Biochemist: The target is a barstar (barnase inhibitor) domain-containing protein from Arenimonas: MSLHPLQSLLVEPDQSGAFYLTASDLGPLLDAAEGLGFRCVTVDLADCTDKAGLLRQLAAAFAFPPGFGLNWDSLSDALCDLSWLPAEGYVLGLESPGALREDCPDDFATLVAVLEGVSLAWREAGRPFWSFIALPDDEFDALAP

The starting antibody Fv, numbered sequentially along each chain, is: VH: DVQLKQSGPGLVQPSQSLSITCTVSGFSLSSHLVHWVRQSPGKGLEWLGVIDTEDEPSYNAAFISRLTISKDNSKSQVFFKMNSLQANDTGIYYCGRDLGVYAVDYWGQGTSVTVSS VL: DIQMTQTTSSLSASLGDRVTISCRASQDVKNLLNWYQQKPDGTVKLLIYYASRLDSGVPSRFSGSGSGTDYSLTISNLEQEDIATYFCQQIFSSTPTFGGGTKLEIK

Here is the predicted structure of the unmutated complex.
């Protein structure tokens, strides 16, 4: 039995990281990951305009236990732990990040750096942690050189 | 044992300033946020602001022009100052510890404030 | 600001009843919603965070549910100590806001 092409990508820890994609591509990736039994978490950032709001939404979506400090170090620690959400792989989908990226570009860059570091940490445990940042097709085309 | 102990008086003259000190024990101000909430007869519960673990305050926009929240981590104290009080500022003012999920699990005993004419 | 509406300001029920208190947000708050209990002496206790997660030490007869704009707190098997006012609070926006409260009385 062959894996769906997206599933063949998703199972590879060495390929994991943080990636931009079109909003229309996110659904198929989430479906493929669910078919693998991965923990899939989506966060809709449409009304998110600041760091504190971003951190609150991530904490709720991943059901962080009490003691989360609402800062970048706490986010990294929690996403590298996830012992309350055991899985063979993880997929985070970030939808509609435009307001956050426009209003807080440095915080958005820090988020991406944290997510890359989380993927690297999970690679050492032999499990993929994927982050997909969904943009409208026209915004995605604007990012290309 | 987690405790938040509030100082402060009951009666305040109009246009005066309100100062409350919240002294905490059983946790560190460097690891937990502290919120301020008031309760008034006409408006119920209102969130006023918070001070985070990086000593950065955030305020309810309706109060930002007259409210200052600060803290001294070494003294385990959070300071609340609100200027230009009017009669509709009458109420009970609370400090409270953030559980870590933007929810207040431990509340101070409250400071009853009456703004007389 | 996001408006939080608890339409029922006062509710009477009998011991042992199942009681549901409603809370509606003016927009989707993404389950970033807390429930608080305020006893008649003024003491306040966190019951629920993330719309449905019980705080440590809260009796299992309390539960939270809902999503989007509509949220509920349910008390099964009502007890005398549950006489209190119950407040919802959204924490989605940069200015958290509370509902107006629902006062629960026992017949």
């Amino acid at each position: 039995m062959s894996l769906h092409p997206l599933q063949s990508l998703l199972v590879e820890p060495d390929q994991s990281g943080a990636f931009y994609l079109t909003a229309s591509d996110l659904g198929p990736l989430l479906d493929a990951a669910e078919g693998l039994g991965f923990r899939c978490v989506t966060v809709d950032l449409a009304d998110c305009t600041d760091k504190a709001g971003l951190l609150r939404q991530l904490a709720a979506a991943f059901a962080f236990p009490p003691g989360f400090g609402l800062n970048w170090d706490s986010l990294s620690d929690a996403l590298c732990d996830l012992s309350w959400l055991p899985a063979e792989g993880y997929v985070l989908g970030l939808e509609s990040p435009g307001a956050l990226r426009e209003d807080c570009p440095d915080d958005f860059a820090t988020l991406v750096a944290v997510l890359e570091g989380v993927s690297l940490a999970w690679r050492e445990a032999g499990r993929p942690f994927w982050s997909f940042i969904a943009l409208p097709d026209d915004e995605f085309d604007a990012l290309a050189p | 044992d987690v405790q938040l102990k509030q100082s402060g008086p009951g009666l305040v003259q109009p246009s005066q300033s309100l100062s409350i000190t919240c002294t905490v024990s059983g946790f560190s101000l460097s690891s937990h946020l502290v919120h301020w909430v008031r309760q008034s007869p006409g408006k119920g519960l209102e969130w006023l602001g918070v001070i985070d673990t990086e000593d950065e305050p955030s305020y309810n926009a309706a109060f930002i022009s007259r409210l200052t929240i600060s803290k001294d981590n070494s003294k385990s104290q959070v300071f609340f100052k609100m200027n230009s009080l009017q009669a509709n500022d009458t109420g009970i003012y609370y400090c409270g510890r953030d559980l870590g999920v933007y929810a207040v699990d431990y509340w101070g005993q409250g400071t009853s404030v009456t703004v007389s004419s | 600001d996001i408006q939080m509406t608890q339409t029922t300001s006062s509710l009477s029920a009998s011991l042992g009843d199942r009681v549901t208190i409603s809370c509606r947000a003016s927009q989707d708050v993404k389950n970033l919603l807390n429930w608080y209990q305020q006893k008649p002496d003024g003491t306040v206790k966190l019951l629920i965070y993330y719309a449905s997660r019980l705080d440590s030490g809260v009796p299992s007869r309390f539960s939270g549910s809902g999503s989007g704009t509509d949220y509920s707190l349910t008390i099964s098997n009502l007890e005398q100590e549950d006489i209190a006012t119950y407040f919802c609070q959204q924490i989605f926006s940069s200015t958290p806001t509370f509902g107006g409260g629902t006062k629960l009385e026992i017949k």

Structural biologist: Every structure and binding outcome here is computed, not measured.

Biochemist: The first trial combines HC Glu54Trp, HC Gly100Val and LC Tyr49Ile. Glu54 forms a salt bridge with target Lys51, Gly100 grazes target Gly67 and Phe68, and framework Tyr49 grazes target Pro66. Keep or drop?

Structural biologist: Drop it; predicted binding suffers badly, and no reliable pose emerges. Tryptophan cannot replace the charge pairing, though any of the changes could be responsible.

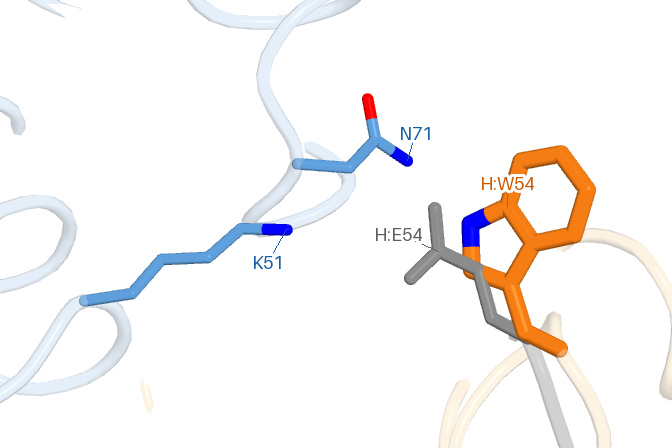
HC Glu54Trp overlaid on the earlier pose near target Lys51 and Asn71, with the old side chain gray, the new orange and target residues blue. These views use one predicted model apiece and draw its polar contacts as dashes; the text follows the consensus of the predictions, so the two can differ.

Biochemist: Next come HC Asp98Asn, HC Tyr102Met and LC Phe92Tyr. Asp98 brushes target Leu70, and Tyr102 rests against target Arg56 and Leu70. Phe92 lies against target Asp47 and Gln57, its backbone hydrogen-bonding to Arg56. Stronger or weaker?

Structural biologist: Much weaker, by prediction, with no dependable placement. Losing the flat Tyr102 ring against arginine and leucine is one possible cause.

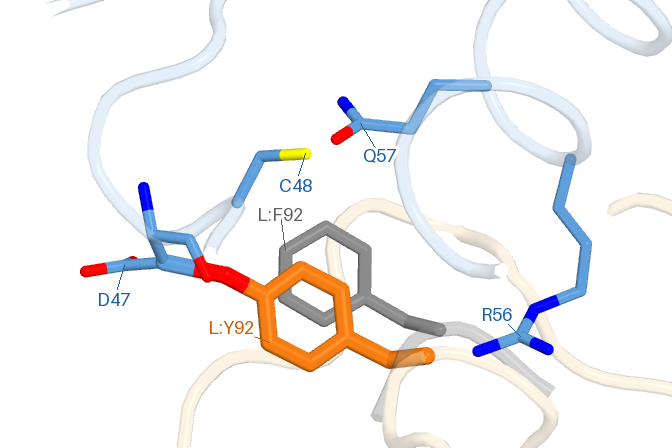
LC Phe92Tyr with target Asp47, Cys48, Arg56 and Gln57.

Biochemist: Suppose we introduce HC Leu99Ile, LC Tyr49Arg and LC Phe92Thr. Leu99, in CDR-H3, contacts target Pro66 and bonds backbone to backbone with target Gly67. What happens?

Structural biologist: Binding is expected to weaken sharply, and the pose becomes uncertain. Isoleucine's branching might disturb that backbone bond, while threonine covers less surface than phenylalanine.

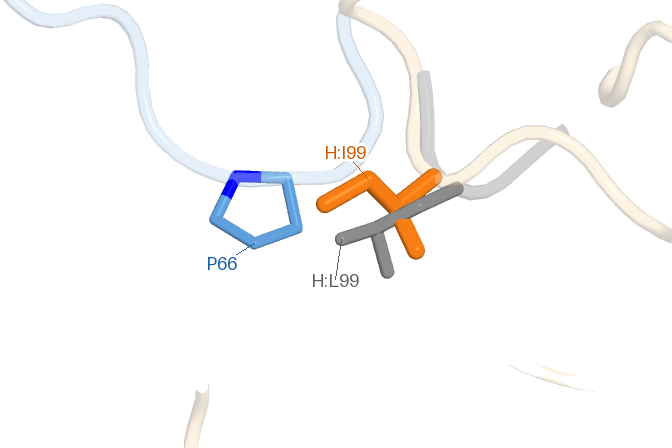
HC Leu99Ile beside target Pro66.

Biochemist: How does a variant with HC Val101Pro, LC Phe92Tyr and LC Ser94Gln compare? Val101 only skims target Phe64 and Pro65, and Ser94 skims target Asp50 and Arg56.

Structural biologist: It outperforms the start in the predictions and becomes the template, our best design so far. Pro101 sits against target Arg56 and Ala59. Tyr92 keeps phenylalanine's contacts and adds a hydrogen bond to target Asp47, while the longer Gln94 hydrogen-bonds to target Thr49 and Asp50. Any of these could help, and tyrosine at 92 is evidently tolerated.

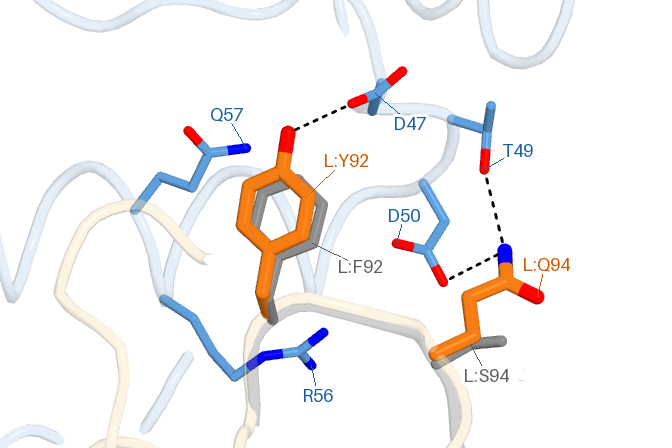
LC Phe92Tyr and Ser94Gln with target Asp47, Thr49, Asp50, Arg56 and Gln57.

Biochemist: Would you keep LC Ile91Val alone? This CDR-L3 isoleucine presses on target Arg56 and hydrogen-bonds to it through the backbone.

Structural biologist: Keep it; predicted binding improves, so Val91 joins the template. The backbone bond survives while the packing disappears. The contacts don't explain the gain, though a smaller side chain may give the arginine room.

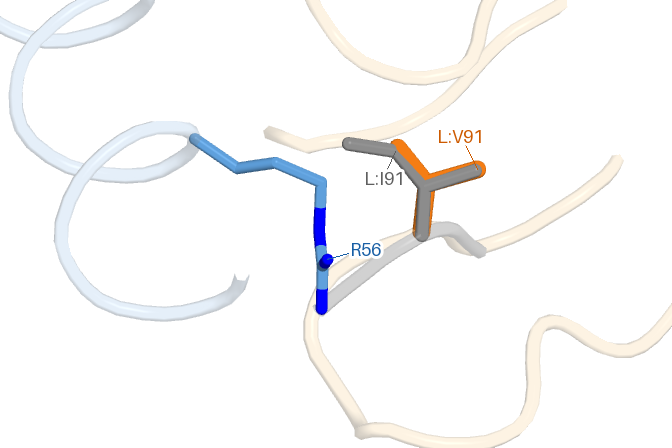
LC Ile91Val beside target Arg56.

Biochemist: Now take HC Leu33Met, LC Leu32Gln and LC Tyr92Lys. Leu33 touches target Leu70, Leu32 touches target Arg56, Gln57 and Ala60, and Tyr92 engages target Asp47, Gln57 and Arg56. Stronger or weaker than the template?

Structural biologist: Far weaker in the model, with no trustworthy pose. Polar replacements may spoil the light chain's packing, and lysine could repel Arg56, but the effects can't be separated.

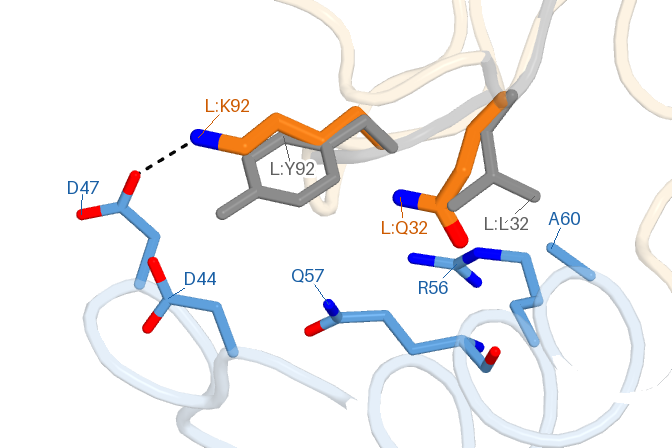
LC Leu32Gln and Tyr92Lys with target Asp44, Asp47, Arg56, Gln57 and Ala60.

Biochemist: What if we introduce HC Pro101Asp, HC Tyr102Gln and LC Gln94Lys? Pro101 now only brushes target Arg56 and Ala59, Tyr102 still meets target Arg56 and Leu70, and Gln94 hydrogen-bonds to target Thr49 and leans on Asp50.

Structural biologist: Predicted binding falls steeply, leaving no credible pose. Pairing aspartate with Arg56 and lysine with Asp50 looks attractive, but burying charges and losing the Tyr102 ring may cost more.

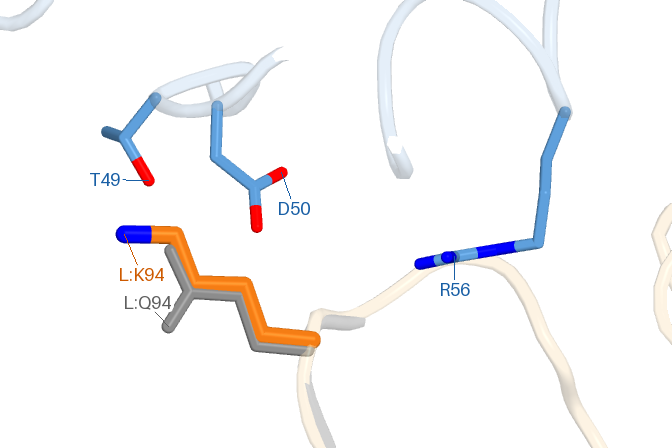
LC Gln94Lys overlaid on the earlier pose near target Thr49, Asp50 and Arg56.

Biochemist: How do HC Thr53His, LC Tyr49Phe and LC Arg53Leu together compare? Thr53 hydrogen-bonds to target Asn71, while Tyr49 and Arg53 lightly touch target Pro66 and Ala63, respectively.

Structural biologist: The variant falls far short of the template in predicted affinity and can't be placed reliably. A bulky histidine may not reproduce threonine's short-reach hydrogen bond, although the light-chain changes could matter too.

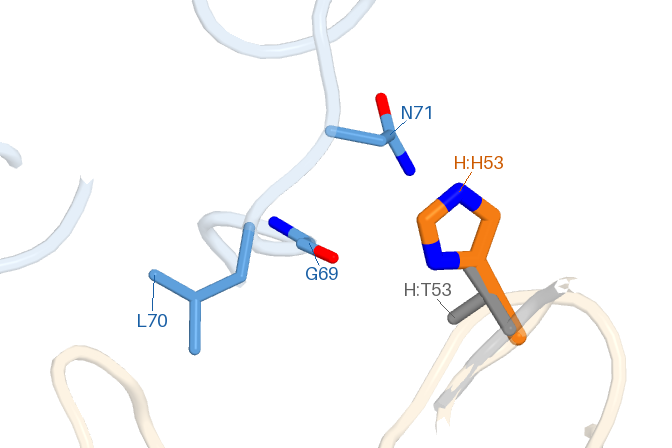
HC Thr53His overlaid on the earlier pose near target Gly69, Leu70 and Asn71.

Biochemist: Consider LC Tyr50Val, Tyr92Phe and Gln94Ser. Tyr50, in CDR-L2, covers target Ala59, Ala60 and Ala63 and hydrogen-bonds to the backbone of target Ala59 and Phe64. Tyr92 and Gln94 hydrogen-bond to target Asp47 and Thr49. Keep or drop?

Structural biologist: Keep it; modelled binding improves, and this becomes the template. Those side-chain hydrogen bonds all vanish. Val50 touches Ala60, Phe92 retains its Asp47 packing and backbone bond to target Arg56, and Ser94 makes only glancing contact. LC Arg53 settles against Ala63, while LC Leu32 leaves Ala60. Compact, nonpolar valine may suit this alanine patch, but it isn't tested alone.

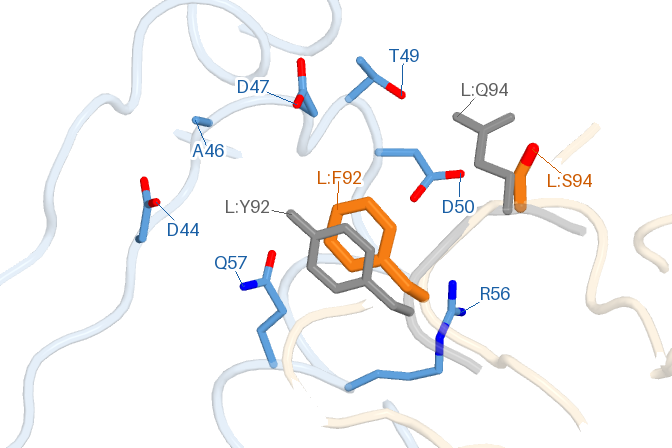
LC Tyr92Phe and Gln94Ser with target Asp44, Ala46, Asp47, Thr49, Asp50, Arg56 and Gln57.

Biochemist: Is the variant with HC Gly100Tyr, LC Val91His and LC Ser93His stronger or weaker? Gly100 skims target Phe68 and Leu70, and the backbones of Val91 and Ser93 hydrogen-bond to target Arg56.

Structural biologist: Much weaker, the predictions say, despite new contacts. Tyr100 lies along target Phe68, Gly69 and Leu70 and bonds to that loop's backbone, while HC Pro101 and LC His91 engage Arg56. However, both light-chain backbone bonds go, HC Leu33 loses Gly69 and Leu70, and HC Thr53 loses target Asn71. The added bulk probably displaces more useful interactions.

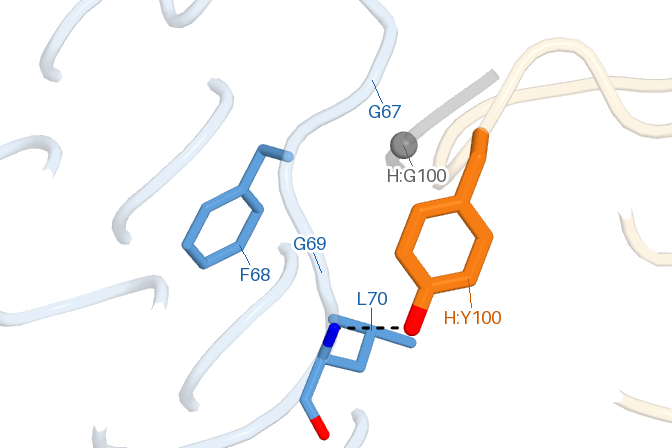
HC Gly100Tyr with target Gly67, Phe68, Gly69 and Leu70.

Biochemist: Suppose we make HC Pro101Val and Val104Ile. Pro101 grazes target Arg56 and Ala59, and Val104 has no consistent target contact. What happens?

Structural biologist: Binding is predicted to improve, and both enter the template. Val101 nestles against Ala59, a natural nonpolar match. Ile104 still makes no lasting contact, so any contribution is probably indirect, perhaps through the shape of CDR-H3.

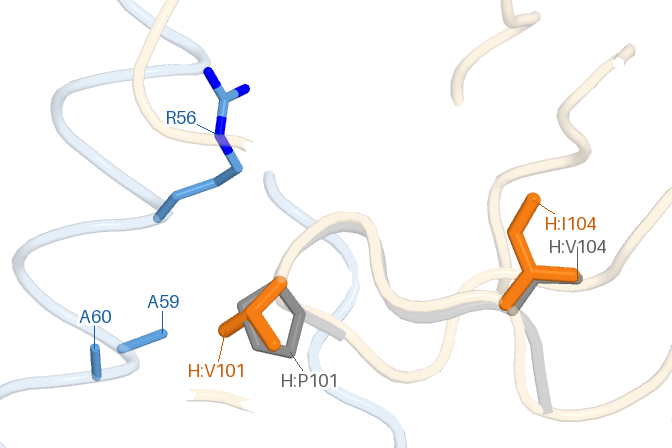
HC Pro101Val and Val104Ile with target Arg56, Ala59 and Ala60.

Biochemist: How does the combination of HC Tyr102Ser, LC Lys30Ala and LC Tyr49Asp compare? Tyr102 lies against target Arg56 and Leu70, and Tyr49 brushes target Pro66. Lys30 forms a salt bridge with target Asp44 and bonds to the backbone of target Ala46.

Structural biologist: It falls well below the template in the model, with no convincing pose. Serine can't fill the ring's space and alanine can't pair with aspartate, so several losses probably add up.

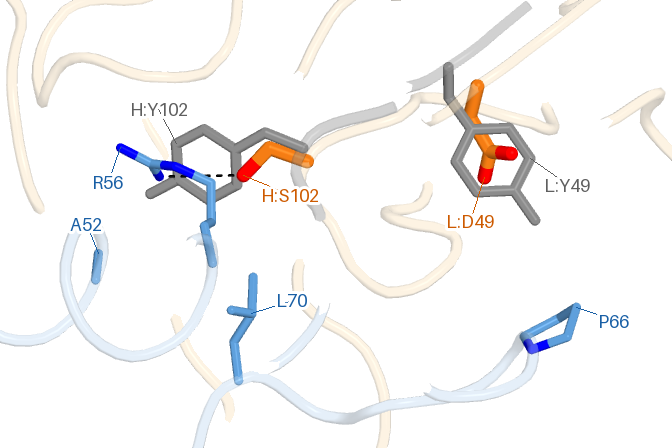
HC Tyr102Ser and LC Tyr49Asp with target Ala52, Arg56, Pro66 and Leu70.

Biochemist: Would you keep HC Leu33Trp alone? This CDR-H1 leucine rests on target Gly69 and Leu70.

Structural biologist: Drop it; predicted binding suffers greatly. Tryptophan keeps those contacts and adds a hydrogen bond to the backbone of target Phe68. But HC Thr53 loses target Gly69 and Asn71, and HC Glu54 loses its salt bridge to target Lys51. The large ring seems to push CDR-H2 away from the target.

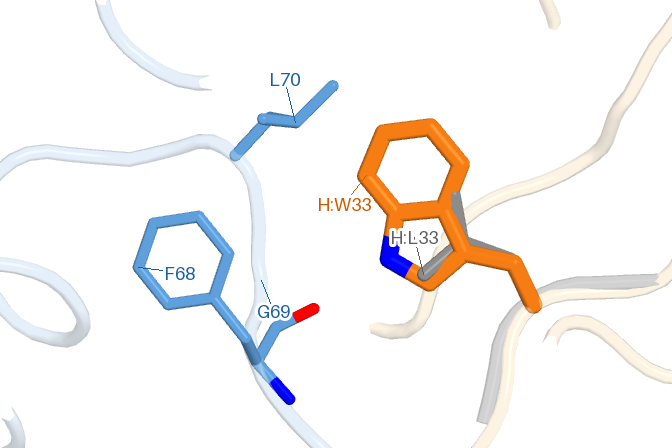
HC Leu33Trp, with the old binder overlaid on the new pose, near target Phe68, Gly69 and Leu70.

Biochemist: Take HC Asp98Leu, HC Leu99Ser and LC Phe92Leu. Asp98 grazes target Leu70, Leu99 holds target Pro66 and Gly67, and Phe92 contacts target Asp47, Gln57 and Arg56. Stronger or weaker?

Structural biologist: Far weaker by prediction, and the pose is unresolved. Serine offers proline little nonpolar surface and leucine lacks an aromatic face, though losing Asp98 could also unsettle the loop.

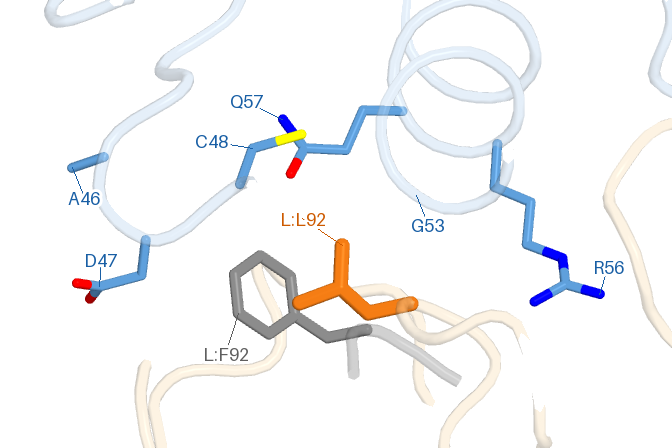
LC Phe92Leu with target Ala46, Asp47, Cys48, Gly53, Arg56 and Gln57.

Biochemist: Which design is best overall?

Structural biologist: The current template, with HC Val104Ile, LC Tyr50Val and LC Ile91Val as its only net changes. It is predicted to bind far better than the start, with a confidently modelled interface: VH: DVQLKQSGPGLVQPSQSLSITCTVSGFSLSSHLVHWVRQSPGKGLEWLGVIDTEDEPSYNAAFISRLTISKDNSKSQVFFKMNSLQANDTGIYYCGRDLGVYAIDYWGQGTSVTVSS VL: DIQMTQTTSSLSASLGDRVTISCRASQDVKNLLNWYQQKPDGTVKLLIYVASRLDSGVPSRFSGSGSGTDYSLTISNLEQEDIATYFCQQVFSSTPTFGGGTKLEIK

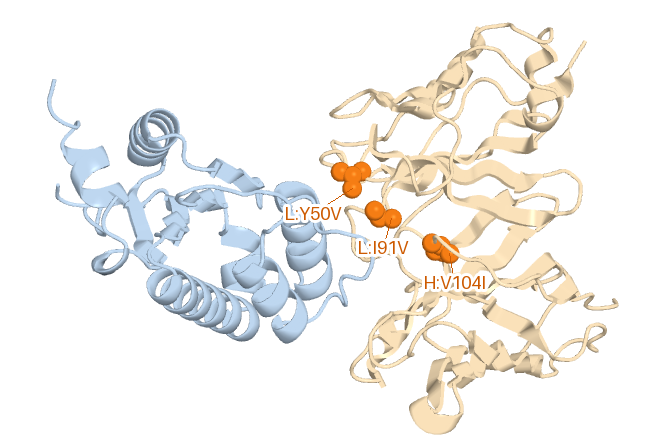
The final complex, target pale blue and binder pale orange, with side chains that differ from the start as orange spheres.

Biochemist: What does this target want from a binder?

Structural biologist: The predictions favor surrounding target Arg56 with backbone hydrogen bonds from LC 91 to 93 and packing from LC Leu32 and HC Tyr102. They favor aromatic rings at HC 102 and LC 92, and compact nonpolar side chains at LC 91, LC 50 and HC 101, the latter two facing target Ala60 and Ala59.

Along the target loop from Pro66 to Asn71, the preferred design has HC Leu99, Gly100, Leu33 and Thr53. It also pairs HC Glu54 with target Lys51 and LC Lys30 with target Asp44. Most of these preferences rest on grouped changes, so they remain inferences.

The predictions argue against bulk at HC 33 and, less certainly, against enlarging HC 100, removing the rings or breaking the salt bridges. An extra contact seems a poor bargain when it displaces its neighbors.